# Nanobody recognition of a MarR family regulator

The target is a MarR family transcriptional regulator from Aurantimonadaceae, possibly a single domain of it. All structures and outcomes here are computed predictions, plausible but untested by experiment.

Target: MIRAATALGRITSRVHKREQGLTSPEFAVLLALGGESAKLTSSDIVELTAMDKTKVSRAVAALDQRGWVMRERATSDRRFEYLTLTEAGGVALGHLMPKIFEAETAVLKGLSEEERNGLEAGLTGLDRAISH

Starting nanobody: QVQLVESGGGLVQAGDSLRLSCAASGRTFSTYYMGWFRQAPGKERERVASIDTVGDITDYADSVKGRFTISRDNAKRTLYLQMNTLKPEDTAVYYCAAANFALWLYWGQGTQVTVSS

Modelled complex:
Amino acid sequence: MIRAATALGRITSRVHKREQGLTSPEFAVLLALGGESAKLTSSDIVELTAMDKTKVSRAVAALDQRGWVMRERATSDRRFEYLTLTEAGGVALGHLMPKIFEAETAVLKGLSEEERNGLEAGLTGLDRAISH
Amino acid sequence: QVQLVESGGGLVQAGDSLRLSCAASGRTFSTYYMGWFRQAPGKERERVASIDTVGDITDYADSVKGRFTISRDNAKRTLYLQMNTLKPEDTAVYYCAAANFALWLYWGQGTQVTVSS
Repeated sequence: MIRAATALGRITSRVHKREQGLTSPEFAVLLALGGESAKLTSSDIVELTAMDKTKVSRAVAALDQRGWVMRERATSDRRFEYLTLTEAGGVALGHLMPKIFEAETAVLKGLSEEERNGLEAGLTGLDRAISH
Repeated sequence: QVQLVESGGGLVQAGDSLRLSCAASGRTFSTYYMGWFRQAPGKERERVASIDTVGDITDYADSVKGRFTISRDNAKRTLYLQMNTLKPEDTAVYYCAAANFALWLYWGQGTQVTVSS
């Protein structure tokens, strides 16, 4: 099970690495900020991605250097720094996600309908069990 | 992990419009492809519409194309289905769903839509 999950994750990572040169931490941060106008702190991103602070910090810095993430500090309180997706970052994510979905769909075409339905039911049940 | 709750179903007349909403709770709503599915009595569940993570790419079943519009508001963690020109054939329980790795893993409880002639 873990080996299969890792192999599926590599299919997704090949796409974002090939298309945009993104590492998996960078993609996770980009996705957490994606499509939303909301501002997020680094702590919010840590919670959303389940990555450690160091990986989040490095990923944010890399995305900032690309011009895809913008840092904003409150003028009255320097303890808070908000992160937003720039227009360029949003465009990049919007181009990337359909290619990821296409790659994932292509893998699943190798399954029978019964295998696909069983996988959906099993993973849904497993995810529910782990959440408790 | 995402929990989904549909609302906005009800009894309407043929030709009416209805808007379904799906409220999401939990992490990372913006990471999921979202979809609306329906199941009429005695029939298999069918996909009605789907939308990508950012709302740029949509897809529709032929039977609803031009009448239904899927949309999402990631800031409000909400998925919508605008249903125009409703027909009795649209009568079903409508389900909100979220996909991970192109698998539809998370489902709402469903909301009933009934279209009378």

Numbering is sequential along each chain. Target residues are labelled as such; all others belong to the nanobody.

The starting design lies across a largely helical surface. In CDR3, F101 sits among target L8, I11, E104 and L108, and residues 102 to 106 run along target F101 to D127, making several hydrogen bonds through their backbone. CDR1 and CDR2 meet target L31, M97, P98 and F101. Each design is made from, and compared with, the best so far, called the template.

Design 1. F101Y, L103F and Y106V alter three CDR3 contacts: F101 in its mostly nonpolar patch, L103 against target L108, L119 and E120, and Y106 hydrogen-bonded to target D127. The combination is predicted to impair binding, and no reliable pose emerges. Added bulk at 101 and 103, or loss of the hydroxyl at 106, may be responsible.

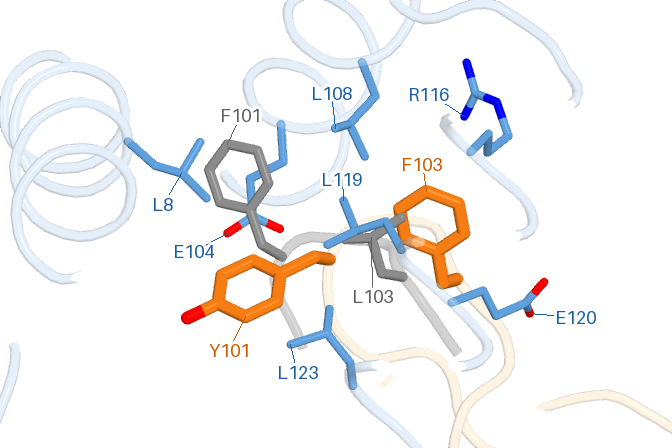
L103F and F101Y near target L8, E104, L108 and L119, with old side chains gray, new ones orange and target residues blue. Only one of the repeated predictions is pictured each time, with dashes for its possible hydrogen bonds; only those that persist from model to model count as bonds in the text.

Design 2. The substitutions are Y33V, T53F and D56E. Y33 touches target F101 and hydrogen-bonds to the backbone of target M97, T53 rests on that methionine, and D56 has no stable partner. Predicted binding is essentially unchanged, so the template stays. V33 loses the hydrogen bond, while F53 adds target L31 and framework N74 reaches target G35. The gains may offset the loss.

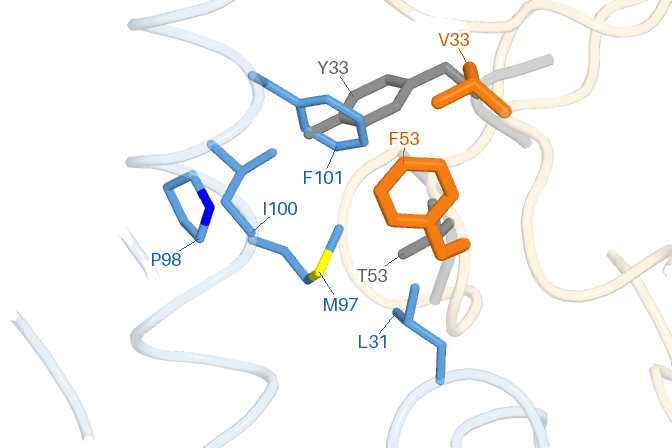
T53F and Y33V beside target L31, M97 and F101.

Design 3. D52S changes a residue that grazes target P98. L103T and L105F replace leucines lying against target L108, L119 and E120, and target E120 and L123, respectively. Together they are predicted to impair binding, leaving the placement uncertain. Threonine, shorter and more polar, probably covers the target's leucines less well.

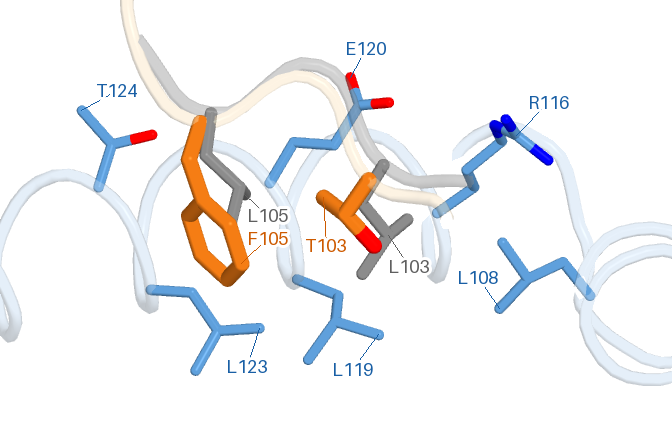
L103T and L105F, overlaid on the earlier pose, with target L108, L119, E120 and L123.

Design 4. T31I, N100T and A102G replace a contact with target L31, a residue with no regular partner, and an alanine touching target F101, E104 and T105. The model predicts impaired binding and finds no dependable pose. Glycine may loosen a backbone that hydrogen-bonds to target E104 and R116, though the other changes could contribute.

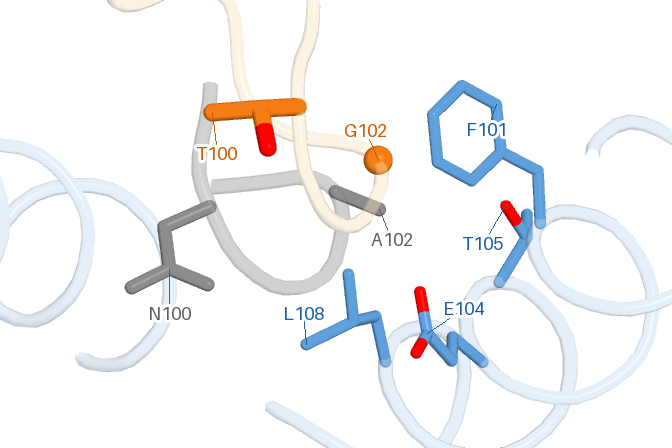
A102G and N100T near target F101, E104 and T105.

Design 5. V54M lengthens a side chain that skims target G94, F101K replaces the ring beside target L8 and I11, and L105Y replaces the leucine on target E120 and L123. This set is predicted to impair binding, with no convincing pose. A charge among nonpolar residues is plausibly costly, even with target E104 nearby.

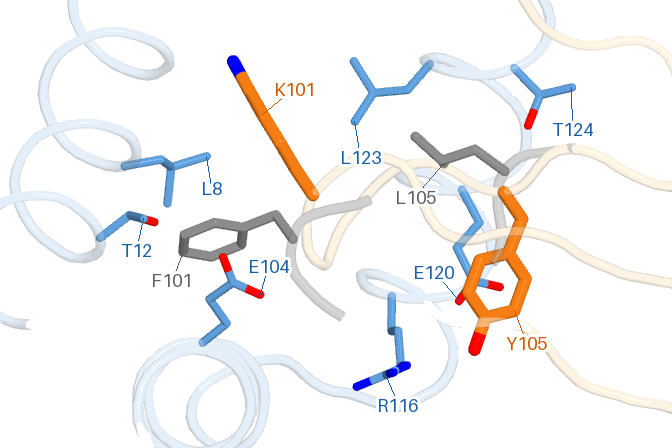
F101K and L105Y, overlaid on the earlier pose, with target L8, E104, E120 and L123.

Design 6. V54I adds a carbon near target G94, and L105I moves the branch point of the side chain touching target E120 and L123. The pair is predicted to improve binding and becomes the template. I54 now rests on target G94. I105 trades contact with target E120 for target T124, keeping its backbone hydrogen bond to the latter. Closer nonpolar fit at either site may outweigh F101 losing touch with target I11.

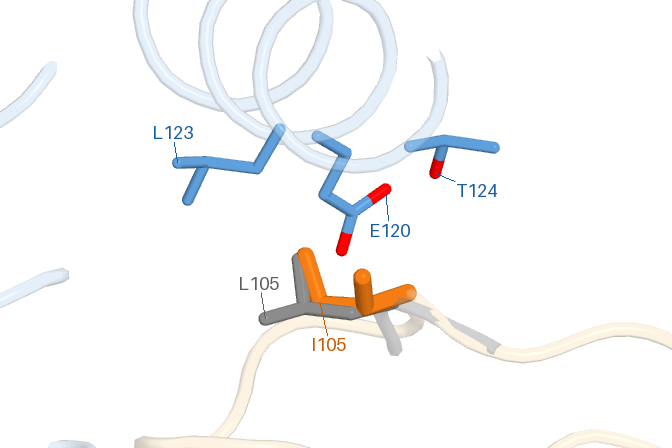
L105I beside target E120, L123 and T124.

Design 7. M34L changes a residue with no lasting target contact, and F101I replaces the ring now against target L8, E104 and V107. Impaired binding is predicted, and the pose becomes unreliable. The direct contact is the likelier cause: isoleucine is nonpolar but lacks the ring's reach and flat face.

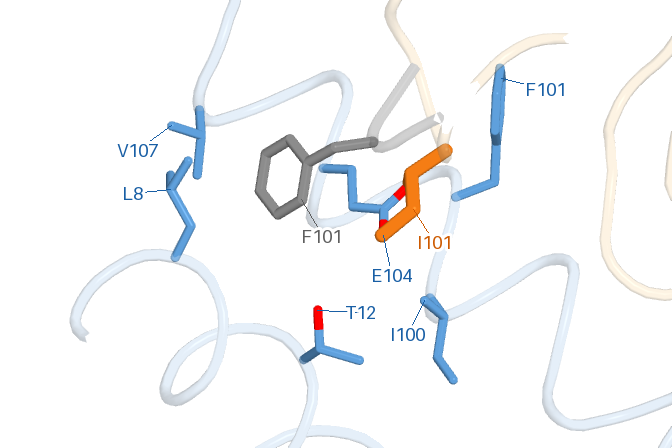
F101I, overlaid on the earlier pose, among target L8, E104 and V107.

Design 8. Y33M replaces the tyrosine on target F101, and I105A shortens the side chain on target L123 and T124. They are predicted to impair binding severely, and no clear pose remains. Alanine probably leaves target L123 poorly covered, although the effect of M33 cannot be separated.

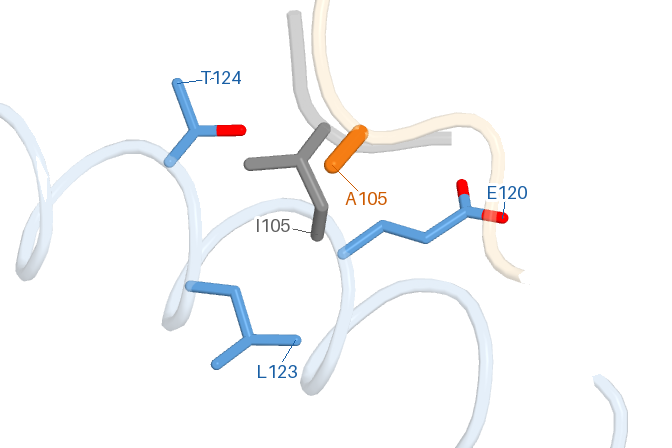
I105A with target E120, L123 and T124.

Design 9. Y32L, T53W, D56S and A102M come together. Y32 and D56 lack stable partners, T53 only brushes target M97, and A102 touches target F101 and E104. This design is predicted to improve binding greatly, and all four substitutions enter the template. The pose shifts. L32 and W53 meet target L31, and W53 also hydrogen-bonds to its backbone. The unchanged F29 settles against target A28, L31 and A32. M102 lies on target F101, with a backbone hydrogen bond to target R116, and S56 grazes target M97. The new nonpolar cluster around target L31 likely explains much of the gain, but no single substitution can be credited.

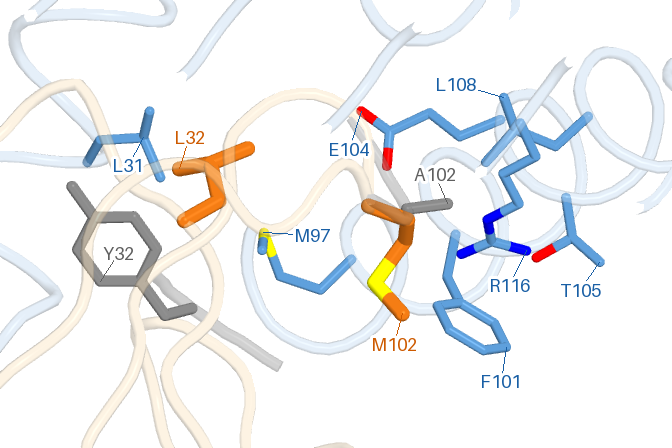
A102M and Y32L with target L31, M97, F101 and R116.

Design 10. S30G and M34L change residues without regular contacts, while Y33L replaces a tyrosine that now touches target F101 and hydrogen-bonds to target E104. The three are predicted to improve binding and are carried forward. L33 keeps the contact with target F101 but loses the hydrogen bond. L32 and D52 also reach that ring, and M102 meets target E104. The smaller residue at 33 may let its neighbours close in; G30 and L34 still make no stable contact.

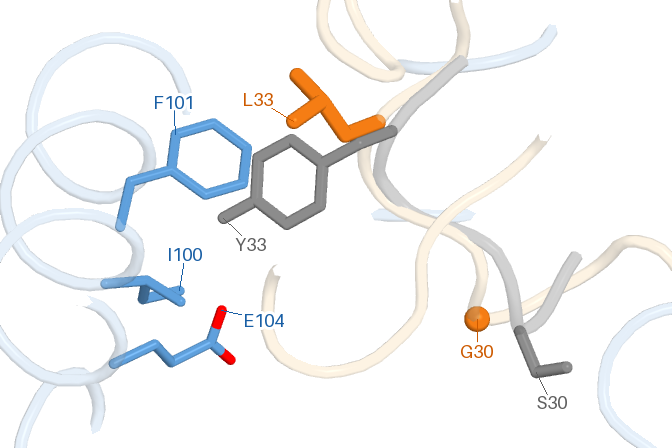
Y33L and S30G, shown with target I100, F101 and E104.

Design 11. F101L, L103M and Y106R alter the ring now among target L8, I11, E104, V107 and L108, the leucine by target L119, and the tyrosine against target D127. Binding is predicted to be strongly impaired, with no trustworthy pose. Any attraction between arginine and aspartate apparently fails to compensate for reshaping two nonpolar contacts.

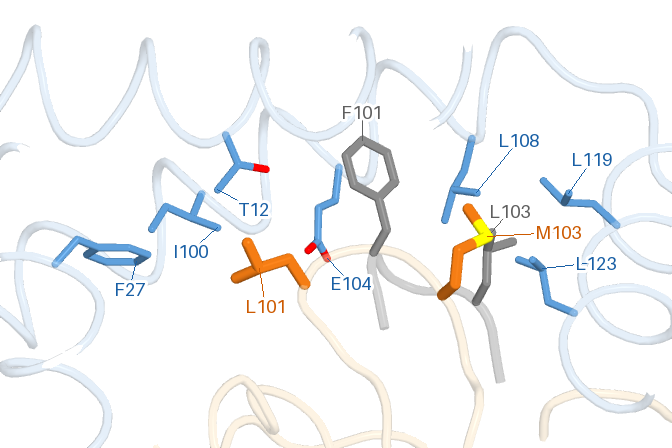
F101L and L103M near target E104, L108, L119 and L123.

Design 12. I54M replaces the residue now on target G34, L93 and M97, while F101V and L103V shrink the two side chains that share target L108. The prediction is a large impairment of binding, without a settled pose. Valines are probably too short to fill these sites.

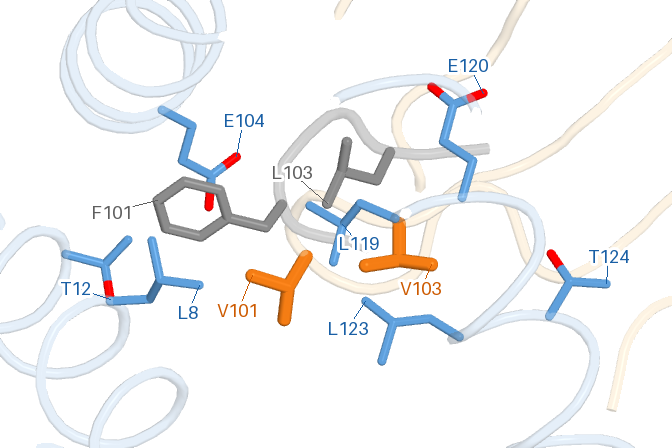
F101V and L103V near target L8, E104, L119 and E120.

Design 13. F29L replaces the ring touching target A28, L31, A32, L48 and T49. W53F replaces the indole that lies on target L31 and G35 and hydrogen-bonds to the former's backbone. The pair is predicted to impair binding. L29 makes no stable contact, and F53, which has no donor for that bond, lies against target G34 and G35. L32 also leaves target L31. A new salt bridge from R77 to target E36 seems insufficient to repay the loss of this cluster.

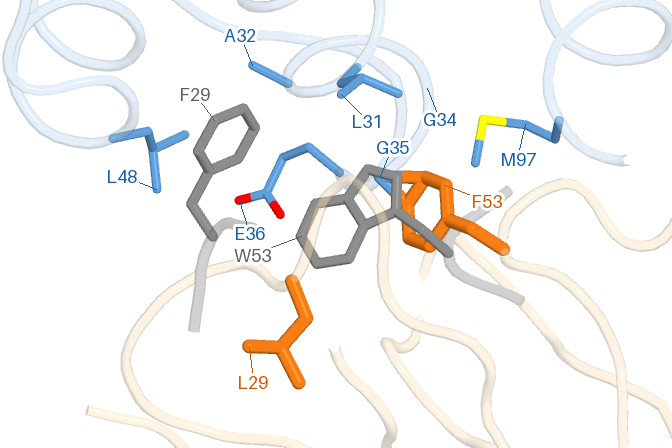
W53F and F29L with target L31, A32, G34 and G35.

Design 14. I54L, N100L, M102A and I105L change, in order, the contact with target G34, L93 and M97, a residue without a partner, the contact with target F101 and E104, and that with target L123. They are predicted to impair binding sharply. The pose shifts: L54 touches only target G94, and F29 leaves target A28, L31 and A32. L100 finds no partner, while A102 and L105 recover much of their starting contacts. The losses in CDR1 and CDR2 probably dominate.

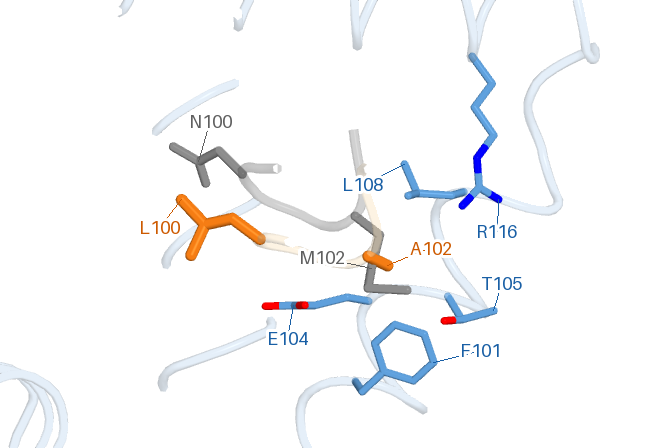
M102A and N100L near target F101, E104 and R116.

Design 15. M102W enlarges the side chain on target F101 and E104, and W104N changes a residue whose backbone hydrogen-bonds to target E120. The model predicts greatly impaired binding and cannot place the nanobody reliably. An indole may be too bulky at 102, or W104 may support the loop in a way its contacts do not reveal.

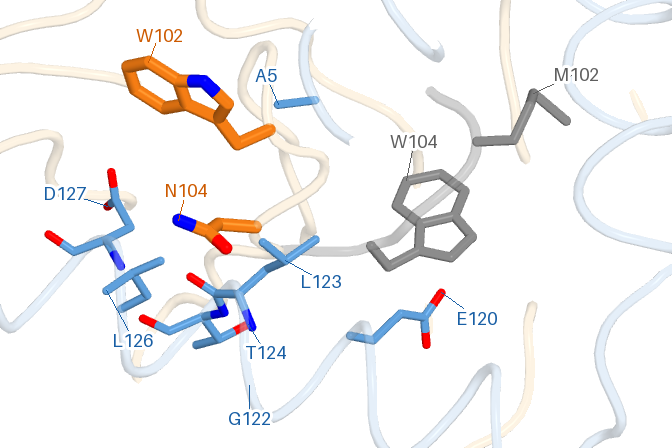
M102W and W104N, overlaid on the earlier pose, with target E120, L123, T124 and D127.

Design 16. L33G, F101W, I105N and Y106H replace the residues touching target F101, the patch around target L8, target L123 and target D127, respectively. Together they are predicted to impair binding heavily, and the pose is unresolved. Glycine and asparagine give up nonpolar surface, and tryptophan may overfill its site.

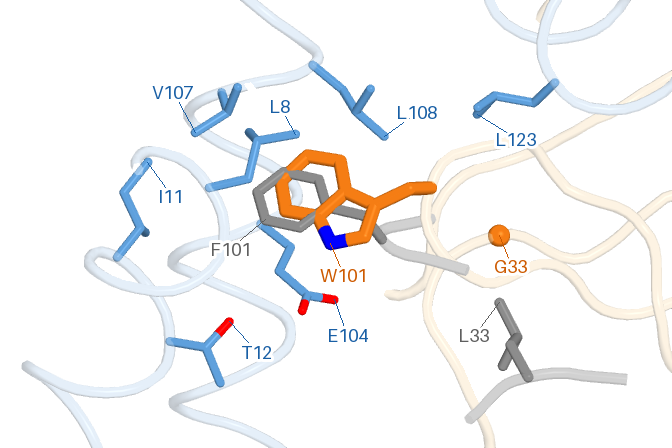
F101W and L33G, shown with target L8, I11, V107 and L108.

Design 17. I54L, W104Y and I105V are conservative changes at the contacts with target G34, L93 and M97, target E120, and target L123, respectively. A large impairment of binding is predicted. Y104 and V105 preserve their contacts, but L54 only skims target G34, G90 and G94. W53 reaches target G34 and L93, and F29 loses target A28, L31 and A32. Design 14 shares both I54L and this loss, suggesting that isoleucine's shape helps hold CDR1 and CDR2 in place.

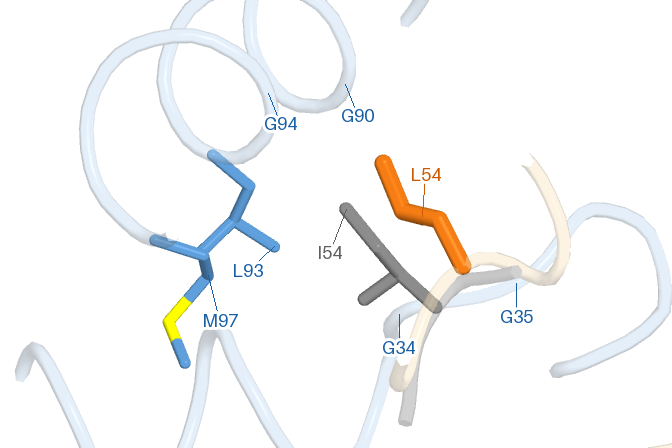
I54L among target G34, G90, L93, G94 and M97.

Design 18. F29I and L32Y alter two residues sharing target L31, F101Y adds a hydroxyl in the patch around target L8, and I105V trims the side chain on target L123. The set is predicted to impair binding. I29 keeps only target A28 and L31, and Y32 exchanges target F101 for target I100 and E104. Y101 hydrogen-bonds to the backbone of target L8 but loses target I11 and L108, while V105 keeps its contacts. The new bond probably cannot replace the lost nonpolar packing.

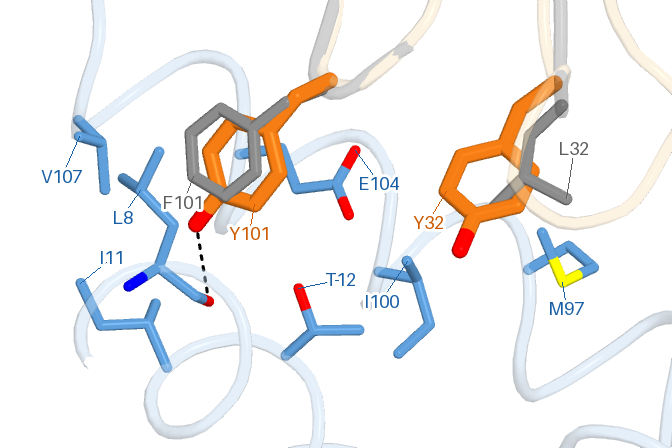
F101Y and L32Y with target L8, I11, M97, I100 and E104.

The best design overall is design 10, which carries S30G, Y32L, Y33L, M34L, T53W, V54I, D56S, A102M and L105I. It is predicted to bind far better than the start, with moderate confidence in the modelled interface.

Final nanobody: QVQLVESGGGLVQAGDSLRLSCAASGRTFGTLLLGWFRQAPGKERERVASIDWIGSITDYADSVKGRFTISRDNAKRTLYLQMNTLKPEDTAVYYCAAANFMLWIYWGQGTQVTVSS

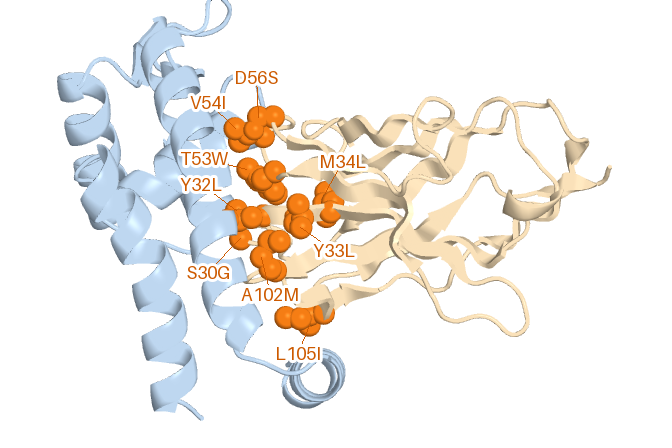
The final complex, with the target pale blue, the nanobody pale orange and side chains that differ from the start as orange spheres.

The predictions favor a binder that covers two largely nonpolar regions of this target, though every preference is inferred from substitutions made in combination. In CDR3, they favor phenylalanine at 101 against target L8, I11, V107 and L108, leucine at 103 by target L119, and isoleucine at 105 on target L123. Methionine at 102, tryptophan at 104 and tyrosine at 106 complete a loop whose backbone hydrogen-bonds to target R116, E120 and T124.

Around target L31, M97 and F101, they favor phenylalanine at 29, leucines at 32 and 33, tryptophan at 53 for both its surface and its hydrogen-bond donor, and isoleucine at 54. They disfavor replacing F101 or L103, putting very small or polar residues at 105, and any change, even an isomeric one, that draws F29 away from the target helix bearing L31.